The target is a HEPN domain-containing protein from Sulfolobaceae, possibly just one domain of the full protein. The site is a mostly helical surface where hydrophobic and aromatic side chains lie among charged ones, and the binder is an antibody Fv.

Target sequence: MAKWFEKSDKDKEVAYLLLDKGYYPEACFHAVMAVELRLKGVLVQTTGGIIYTHSIKRLLDEVAKIKNLQLNDKILDCANYLSLMYLGSRYPEEEIIDMDRSEGEKCVRCMETILSII

Starting Fv: VH: QVQLVQSEAEVKKPGSSVKVSCKASGGSFSANVLSWVRQAPGQGLEWMGGIIPYVGITNYAQKFQGRVTITADKSTSTAYMELSSLRSEDTAVYYCARSEIILSGKPYTLMSYWGQGTLVTVSS VL: DIQMTQSPSSLSASVGDRVTITCRASQSIDKYLNWYQQKPGKAPKLLIYAASNLQSGVPSRFSGSGSGTDFTLTISSLQPEDFATYYCQQDVGFVDTFGQGTKVEIK

Folding the sequences together gives this model.
Amino acid sequence: MAKWFEKSDKDKEVAYLLLDKGYYPEACFHAVMAVELRLKGVLVQTTGGIIYTHSIKRLLDEVAKIKNLQLNDKILDCANYLSLMYLGSRYPEEEIIDMDRSEGEKCVRCMETILSII
Amino acid sequence: QVQLVQSEAEVKKPGSSVKVSCKASGGSFSANVLSWVRQAPGQGLEWMGGIIPYVGITNYAQKFQGRVTITADKSTSTAYMELSSLRSEDTAVYYCARSEIILSGKPYTLMSYWGQGTLVTVSS
Amino acid sequence: DIQMTQSPSSLSASVGDRVTITCRASQSIDKYLNWYQQKPGKAPKLLIYAASNLQSGVPSRFSGSGSGTDFTLTISSLQPEDFATYYCQQDVGFVDTFGQGTKVEIK
Repeated sequence: MAKWFEKSDKDKEVAYLLLDKGYYPEACFHAVMAVELRLKGVLVQTTGGIIYTHSIKRLLDEVAKIKNLQLNDKILDCANYLSLMYLGSRYPEEEIIDMDRSEGEKCVRCMETILSII
Repeated sequence: QVQLVQSEAEVKKPGSSVKVSCKASGGSFSANVLSWVRQAPGQGLEWMGGIIPYVGITNYAQKFQGRVTITADKSTSTAYMELSSLRSEDTAVYYCARSEIILSGKPYTLMSYWGQGTLVTVSS
Repeated sequence: DIQMTQSPSSLSASVGDRVTITCRASQSIDKYLNWYQQKPGKAPKLLIYAASNLQSGVPSRFSGSGSGTDFTLTISSLQPEDFATYYCQQDVGFVDTFGQGTKVEIK
């Protein structure tokens, strides 16, 4: 439990500094990791079990059931966006090298949006 | 409280290398930017480069590209700056600095914590 | 790398004076400009970040303004402890550049 939240917090901090320093694909990767680890940490804390998925949307759906959260369109758009960014980073042949500042900023804002409700 | 303690002053000959250490305590070491800034006697501040230990990303000022190497050891919370092919104009105080992230609408990564400086003297 | 030019390189002033230091970037840096104070034998101290935001613990007589290429540091009423050298610094991305410094001396 503590390790999941601690790692999530570190990835969040690193996402901020990478965004500020102009490393947008890397900022996005760590923003995705911060959300994934936090959601998994909540599930471990509340259920004692681990869900072996990288899908932000699926993890968020499970947390929402447990915490009785209502997921508005903004939150769902963020979950979908981060899920797409995760898939892009998993395929080394597919480069996301041309990610610009606005895309990196969206990753970080989506991270913040999801973390704020969980 | 964040503290940065640098290695002792050194006297070096032209053509040699120097490796200055910067040991950090307090706060998270790896999720930071560690920067190196030098100041020749009577001169201004000159940024040399920096490292993000968590991800191992480095960048260097164009002037020092090819002569400077910045590394970090997470297990000892220590950053290093190595400058090669030393010349007399490399005589300077070398500072390490560590970031603070401030969120003010967006993230700002600021050189808020500084070491005491390390004098490197290059003379024949 | 982005070049930063400060003006003046030095100035003499009396306690109570309003002091203005300018900094110009060779290309637009938006508001990614910081100001530092340095006293002899000591490491620099951050005063202002993002052109106009006062760092915690810095007296309110210090202020900053500007965006793009032209920036100003103002000390509204100079105090004895303000005699120091001041540096601007751009921090766009992961390449920093300092101005050459402005020495503020007692008249």

All structures and effects on binding here come from computational prediction, not laboratory measurement. HC and LC mark the binder's heavy and light chains, each numbered sequentially rather than by an antibody scheme. Residues without either label belong to the target.

## Variant 1

The predicted effect of HC A31G, HC Y54E and LC F94Y on binding, judged against the starting design, is a large reduction. Originally, HC Y54 in CDR-H2 hydrogen bonds to target K7 and D11 and lies against K10, D11, V14 and H30. LC F94 in CDR-L3 covers target K21 and Y23, while HC A31 in CDR-H1 only grazes the surface.

The variant has no reliable pose. Replacing a ring with a carboxylate beside target D11 is a plausible problem, but the mutations can't be separated.

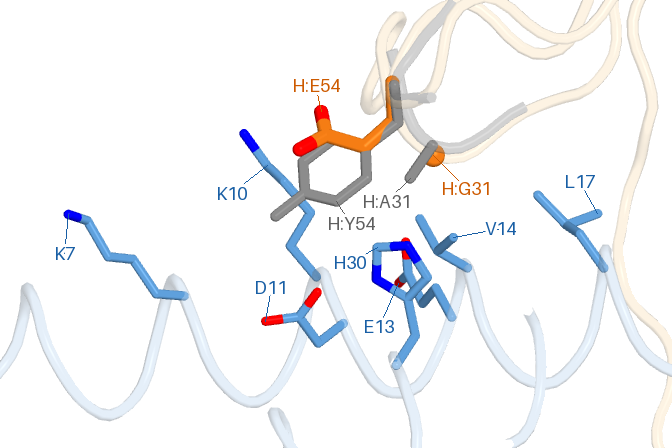
HC Y54E and HC A31G near target K7, K10, D11, E13, V14, L17 and H30, with old side chains gray, new ones orange and target residues blue. Dashes in these pictures mark polar contacts in a single prediction; the discussion ignores those that don't recur across predictions.

## Variant 2

If you make HC N59Y, HC P107Y and LC G93Y, predicted binding goes down sharply. HC P107 in CDR-H3 normally rests on target Y16 and L19, LC G93 in CDR-L3 skims D20 and K21, and HC N59 in CDR-H2 has no consistent partner. With the tyrosines in, the Fv can't be placed confidently. Added bulk or altered loop shapes could be responsible.

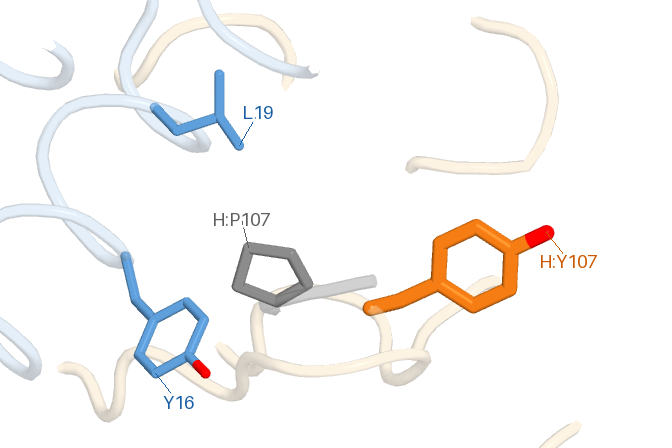
HC P107Y laid onto the earlier design's pose, beside target Y16 and L19.

## Variant 3

Next is HC A31T, and the computed verdict is a gain. The alanine only brushes target K10, E13, V14 and L17. Threonine packs against K10 and E13 and hydrogen bonds to E13, probably because it adds a little reach and a hydroxyl suited to a carboxylate. HC T109 also picks up contact with target L17. This becomes the running best.

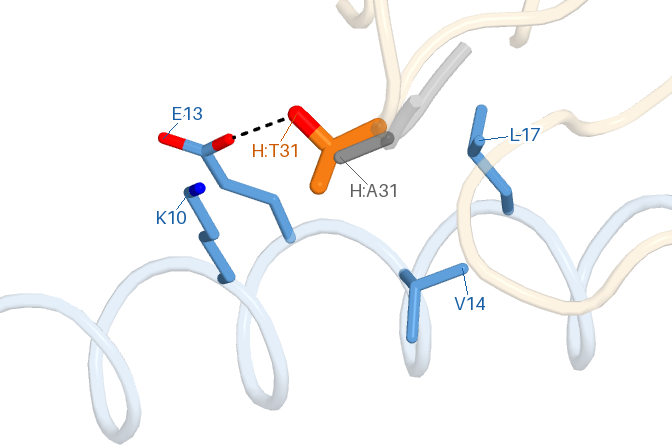
HC A31T with target K10, E13, V14 and L17.

## Variant 4

With HC Y54F, HC I101D and LC F94V, the complex is expected to form far less readily. In the running best, HC Y54 sits against target K10, D11, V14 and H30, HC I101 in CDR-H3 against L17, and LC F94 against K21 and Y23. No dependable pose emerges. The lost hydroxyl, the charge beside a leucine and the lost ring are all suspects.

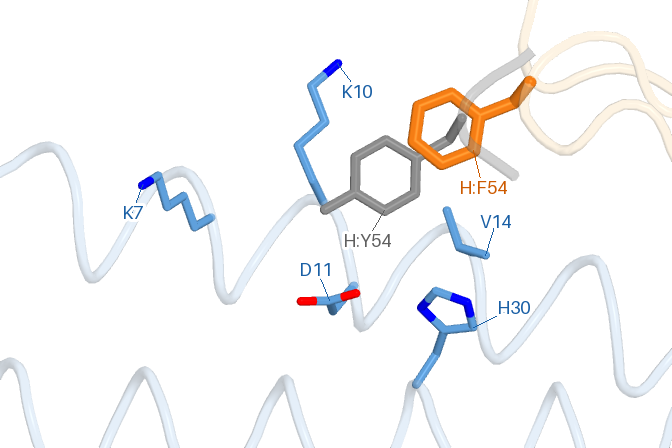
HC Y54F with target K7, K10, D11, V14 and H30.

## Variant 5

The modelled grip of the HC T109S variant loosens greatly. This CDR-H3 threonine touches target L17 and K21 and holds D20 through backbone and side-chain hydrogen bonds. Serine hardly engages any of them, and HC P107 loses target L19.

Target K21 gains a salt bridge to LC D91 and a backbone hydrogen bond to LC G93, but these don't compensate. In this background, the threonine methyl may help seat the loop.

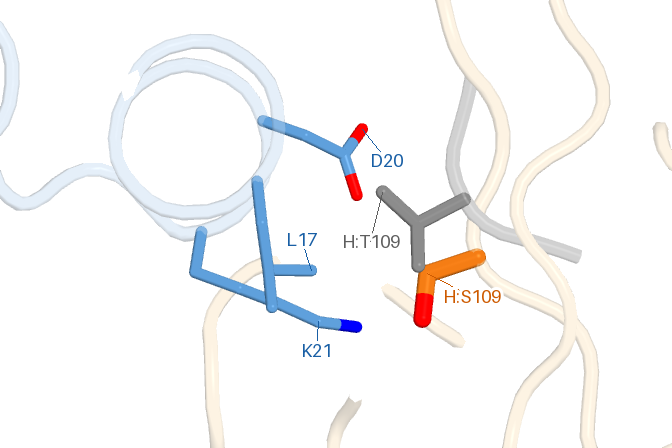
HC T109S with target L17, D20 and K21.

## Variant 6

Judged against the running best, the predicted effect of HC N32H is about neutral. Asparagine and histidine both just graze target L17 from CDR-H1, so little changes at the interface. The running best stays as it is.

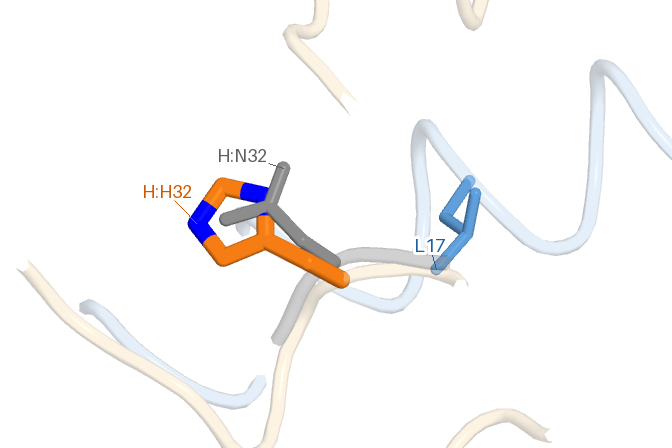
HC N32H beside target L17.

## Variant 7

Make HC Y108R in CDR-H3, and computed binding goes down. You might expect a salt bridge to target D20, but arginine, like tyrosine, scarcely reaches it. HC T109 even gains a hydrogen bond to target K21, so the contacts don't explain the drop.

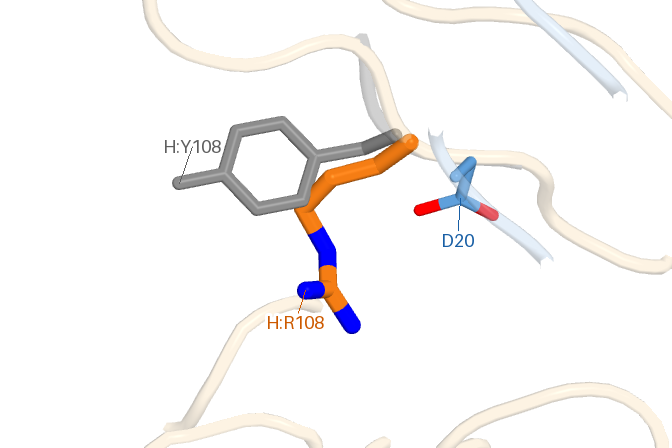
HC Y108R beside target D20.

## Variant 8

For LC D96S, the predicted verdict is a heavy loss. This CDR-L3 aspartate makes only marginal contact with target K21, yet the serine variant has no trustworthy pose. The negative charge may complement that lysine or support the loop, though direct contacts don't establish either.

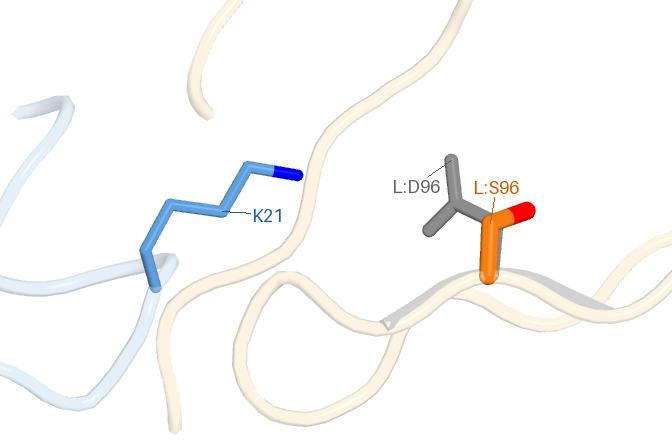
LC D96S laid onto the earlier design's pose, near target K21.

## Variant 9

If the binder takes HC S99G, HC Y108R and LC G93A, the complex is predicted to form much less readily. Beforehand, HC S99 in CDR-H3 has no stable target contact, HC Y108 skims D20, and LC G93 skims D20 and K21. Afterward, the pose is too uncertain to read. The arginine is already unfavorable alone, and adding or removing glycines may also disturb the loops.

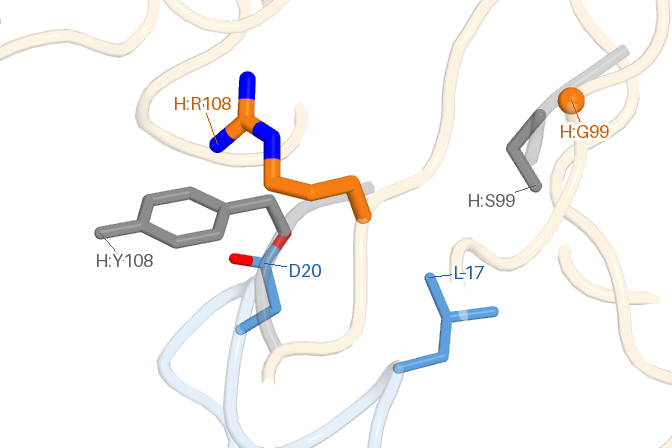
HC Y108R and HC S99G with target L17 and D20.

## Variant 10

With HC Y54F, HC P107I and HC T109M, the predicted grip loosens drastically. All are interface positions: HC Y54 lies on the patch around target V14, HC P107 meets Y16, L19 and D20, and HC T109 hydrogen bonds to D20. Methionine can't replace the threonine hydroxyl, but with combined mutations and no credible pose, the cause stays open.

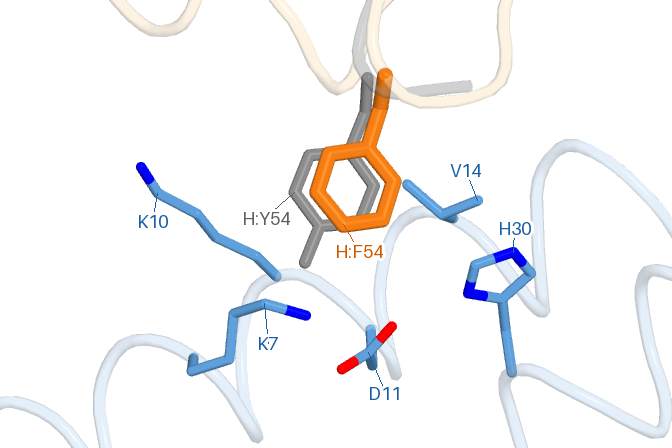
HC Y54F among target K7, K10, D11, V14 and H30.

## Variant 11

The computed effect of HC V33M, relative to the running best, is a reduction in binding. Valine in CDR-H1 rests on target L17. Methionine keeps that contact and reaches K21 too, so contacts alone don't account for the result. Its long, flexible chain may be costly to hold in place.

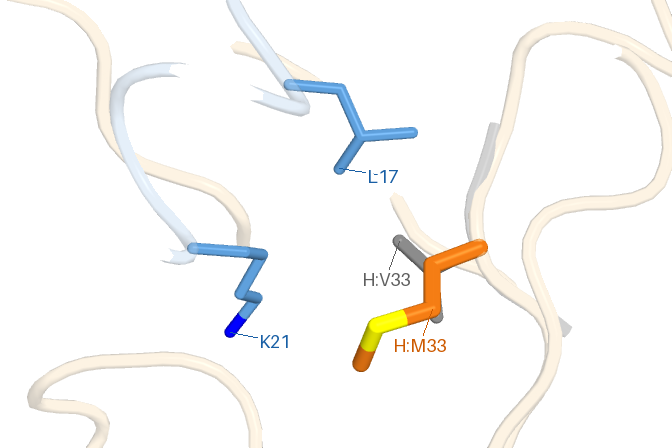
HC V33M with target L17 and K21.

## Variant 12

If you combine HC N32H, HC V33I and HC Y108R, predicted binding goes up. HC I33 keeps target L17 and adds K21, as methionine does, but retains valine's stiffer beta-branched shape. HC H32 and HC R108 remain at the fringe of target L17 and D20, respectively. Elsewhere, HC I101 gains packing with target Y16, and LC G93 a backbone hydrogen bond to K21.

Isoleucine is a tempting explanation, since the other mutations don't help individually, but it is not tested alone and they may cooperate. All three join HC A31T in the running best.

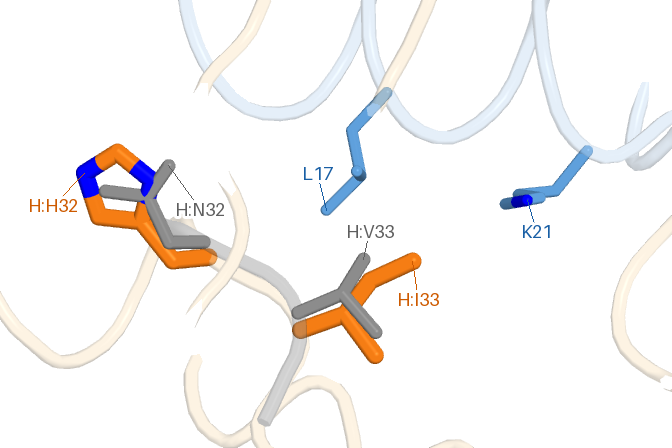
HC V33I and HC N32H with target L17 and K21.

## Variant 13

HC T109S comes up again on the new background, and the computed verdict is roughly neutral. Serine keeps the backbone hydrogen bond to target D20 but loses the side-chain one and the L17 contact. HC V55 gains target V14, while HC I52 loses L17 and HC Y54 loses H30.

The surviving backbone bond may explain why serine is tolerated here and not in variant 5. The running best keeps threonine.

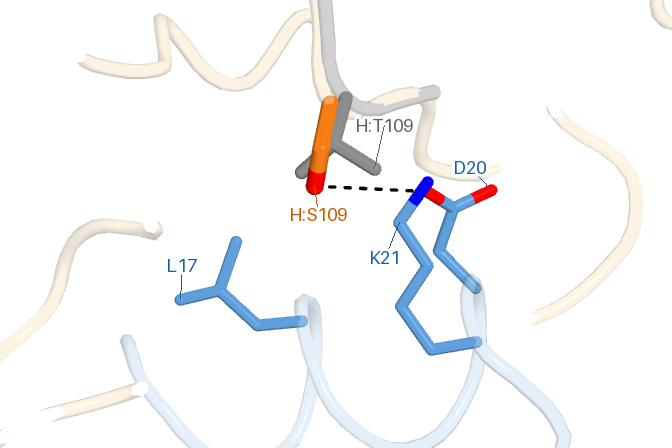
HC T109S near target L17, D20 and K21.

## Variant 14

With HC S104E, the complex is expected to form far less readily. The CDR-H3 serine has no regular partner, whereas glutamate hydrogen bonds to target T53, touches S55 and forms a salt bridge with R58. However, the pose shifts, with HC Y54 losing target H30 and HC I101 losing Y16. The new contacts seem to pull the Fv out of a better fit.

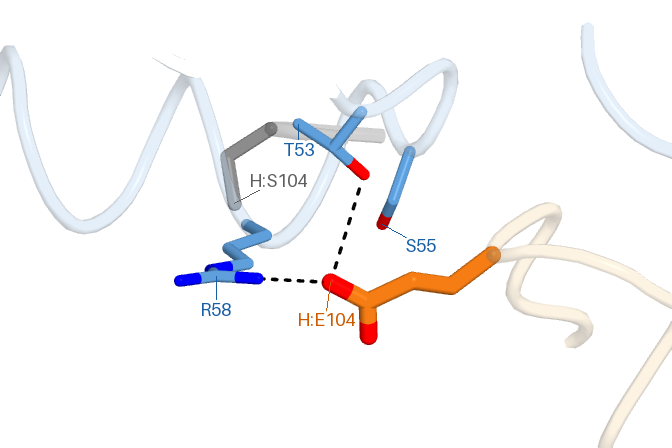
HC S104E with target T53, S55 and R58, the old binder laid onto the new pose.

## Variant 15

The modelled grip of the HC T109F variant loosens severely. Phenylalanine lies against target Y16, L17 and D20 but gives up threonine's hydrogen bonding to D20. HC R108 gains a salt bridge to that aspartate, while HC L103 loses target Y16. Extra hydrophobic bulk appears to be a poor substitute for this polar anchor.

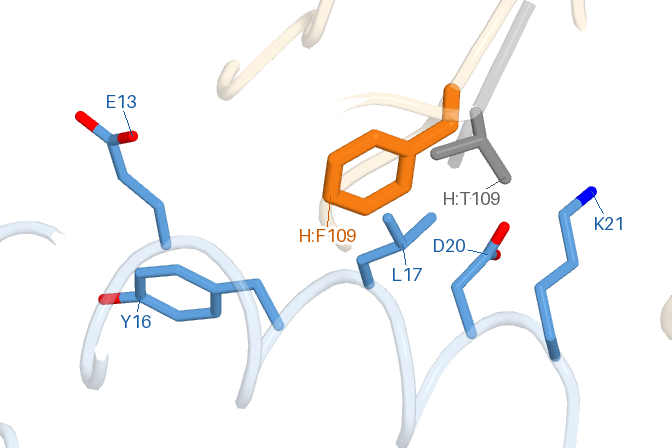
HC T109F with target E13, Y16, L17, D20 and K21.

## What the predictions favor

The overall best is variant 12, carrying HC A31T, HC N32H, HC V33I and HC Y108R. It is predicted to bind far better than the start, with a confidently modelled interface.

Final Fv: VH: QVQLVQSEAEVKKPGSSVKVSCKASGGSFSTHILSWVRQAPGQGLEWMGGIIPYVGITNYAQKFQGRVTITADKSTSTAYMELSSLRSEDTAVYYCARSEIILSGKPRTLMSYWGQGTLVTVSS VL: DIQMTQSPSSLSASVGDRVTITCRASQSIDKYLNWYQQKPGKAPKLLIYAASNLQSGVPSRFSGSGSGTDFTLTISSLQPEDFATYYCQQDVGFVDTFGQGTKVEIK

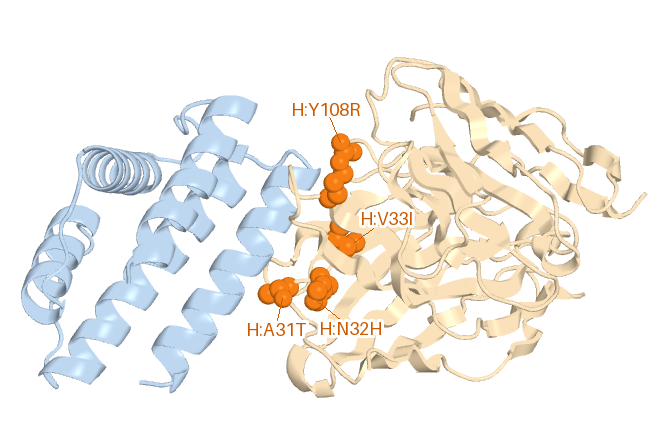
The whole final complex, with the target pale blue, the binder pale orange and side chains that differ from the start as orange spheres.

The predictions favor branched hydrophobic side chains around target L17, supplied by HC I33, HC I52 and HC I101. Target Y16 is covered by HC I101, HC L103 and HC P107, and target Y23 by HC I57 and LC F94. The HC Y54 ring spans target K10, D11, V14 and H30, though its replacements fare poorly only in combinations and are never tested alone.

Small hydroxyl-bearing residues suit the target's acids, with HC T31 at E13 and HC T109 at D20. Further polar contacts link the LC G93 backbone to target K21, LC Y32 to R101 and HC K106 to E105.

The predictions argue against methionine at HC 33, glutamate at HC 104, phenylalanine at HC 109 and serine at LC 96. Serine at HC 109 and arginine at HC 108 need judging in context. Throughout, added contacts look promising only when the packing around target Y16 and L17 and the hydrogen bonding to D20 survive.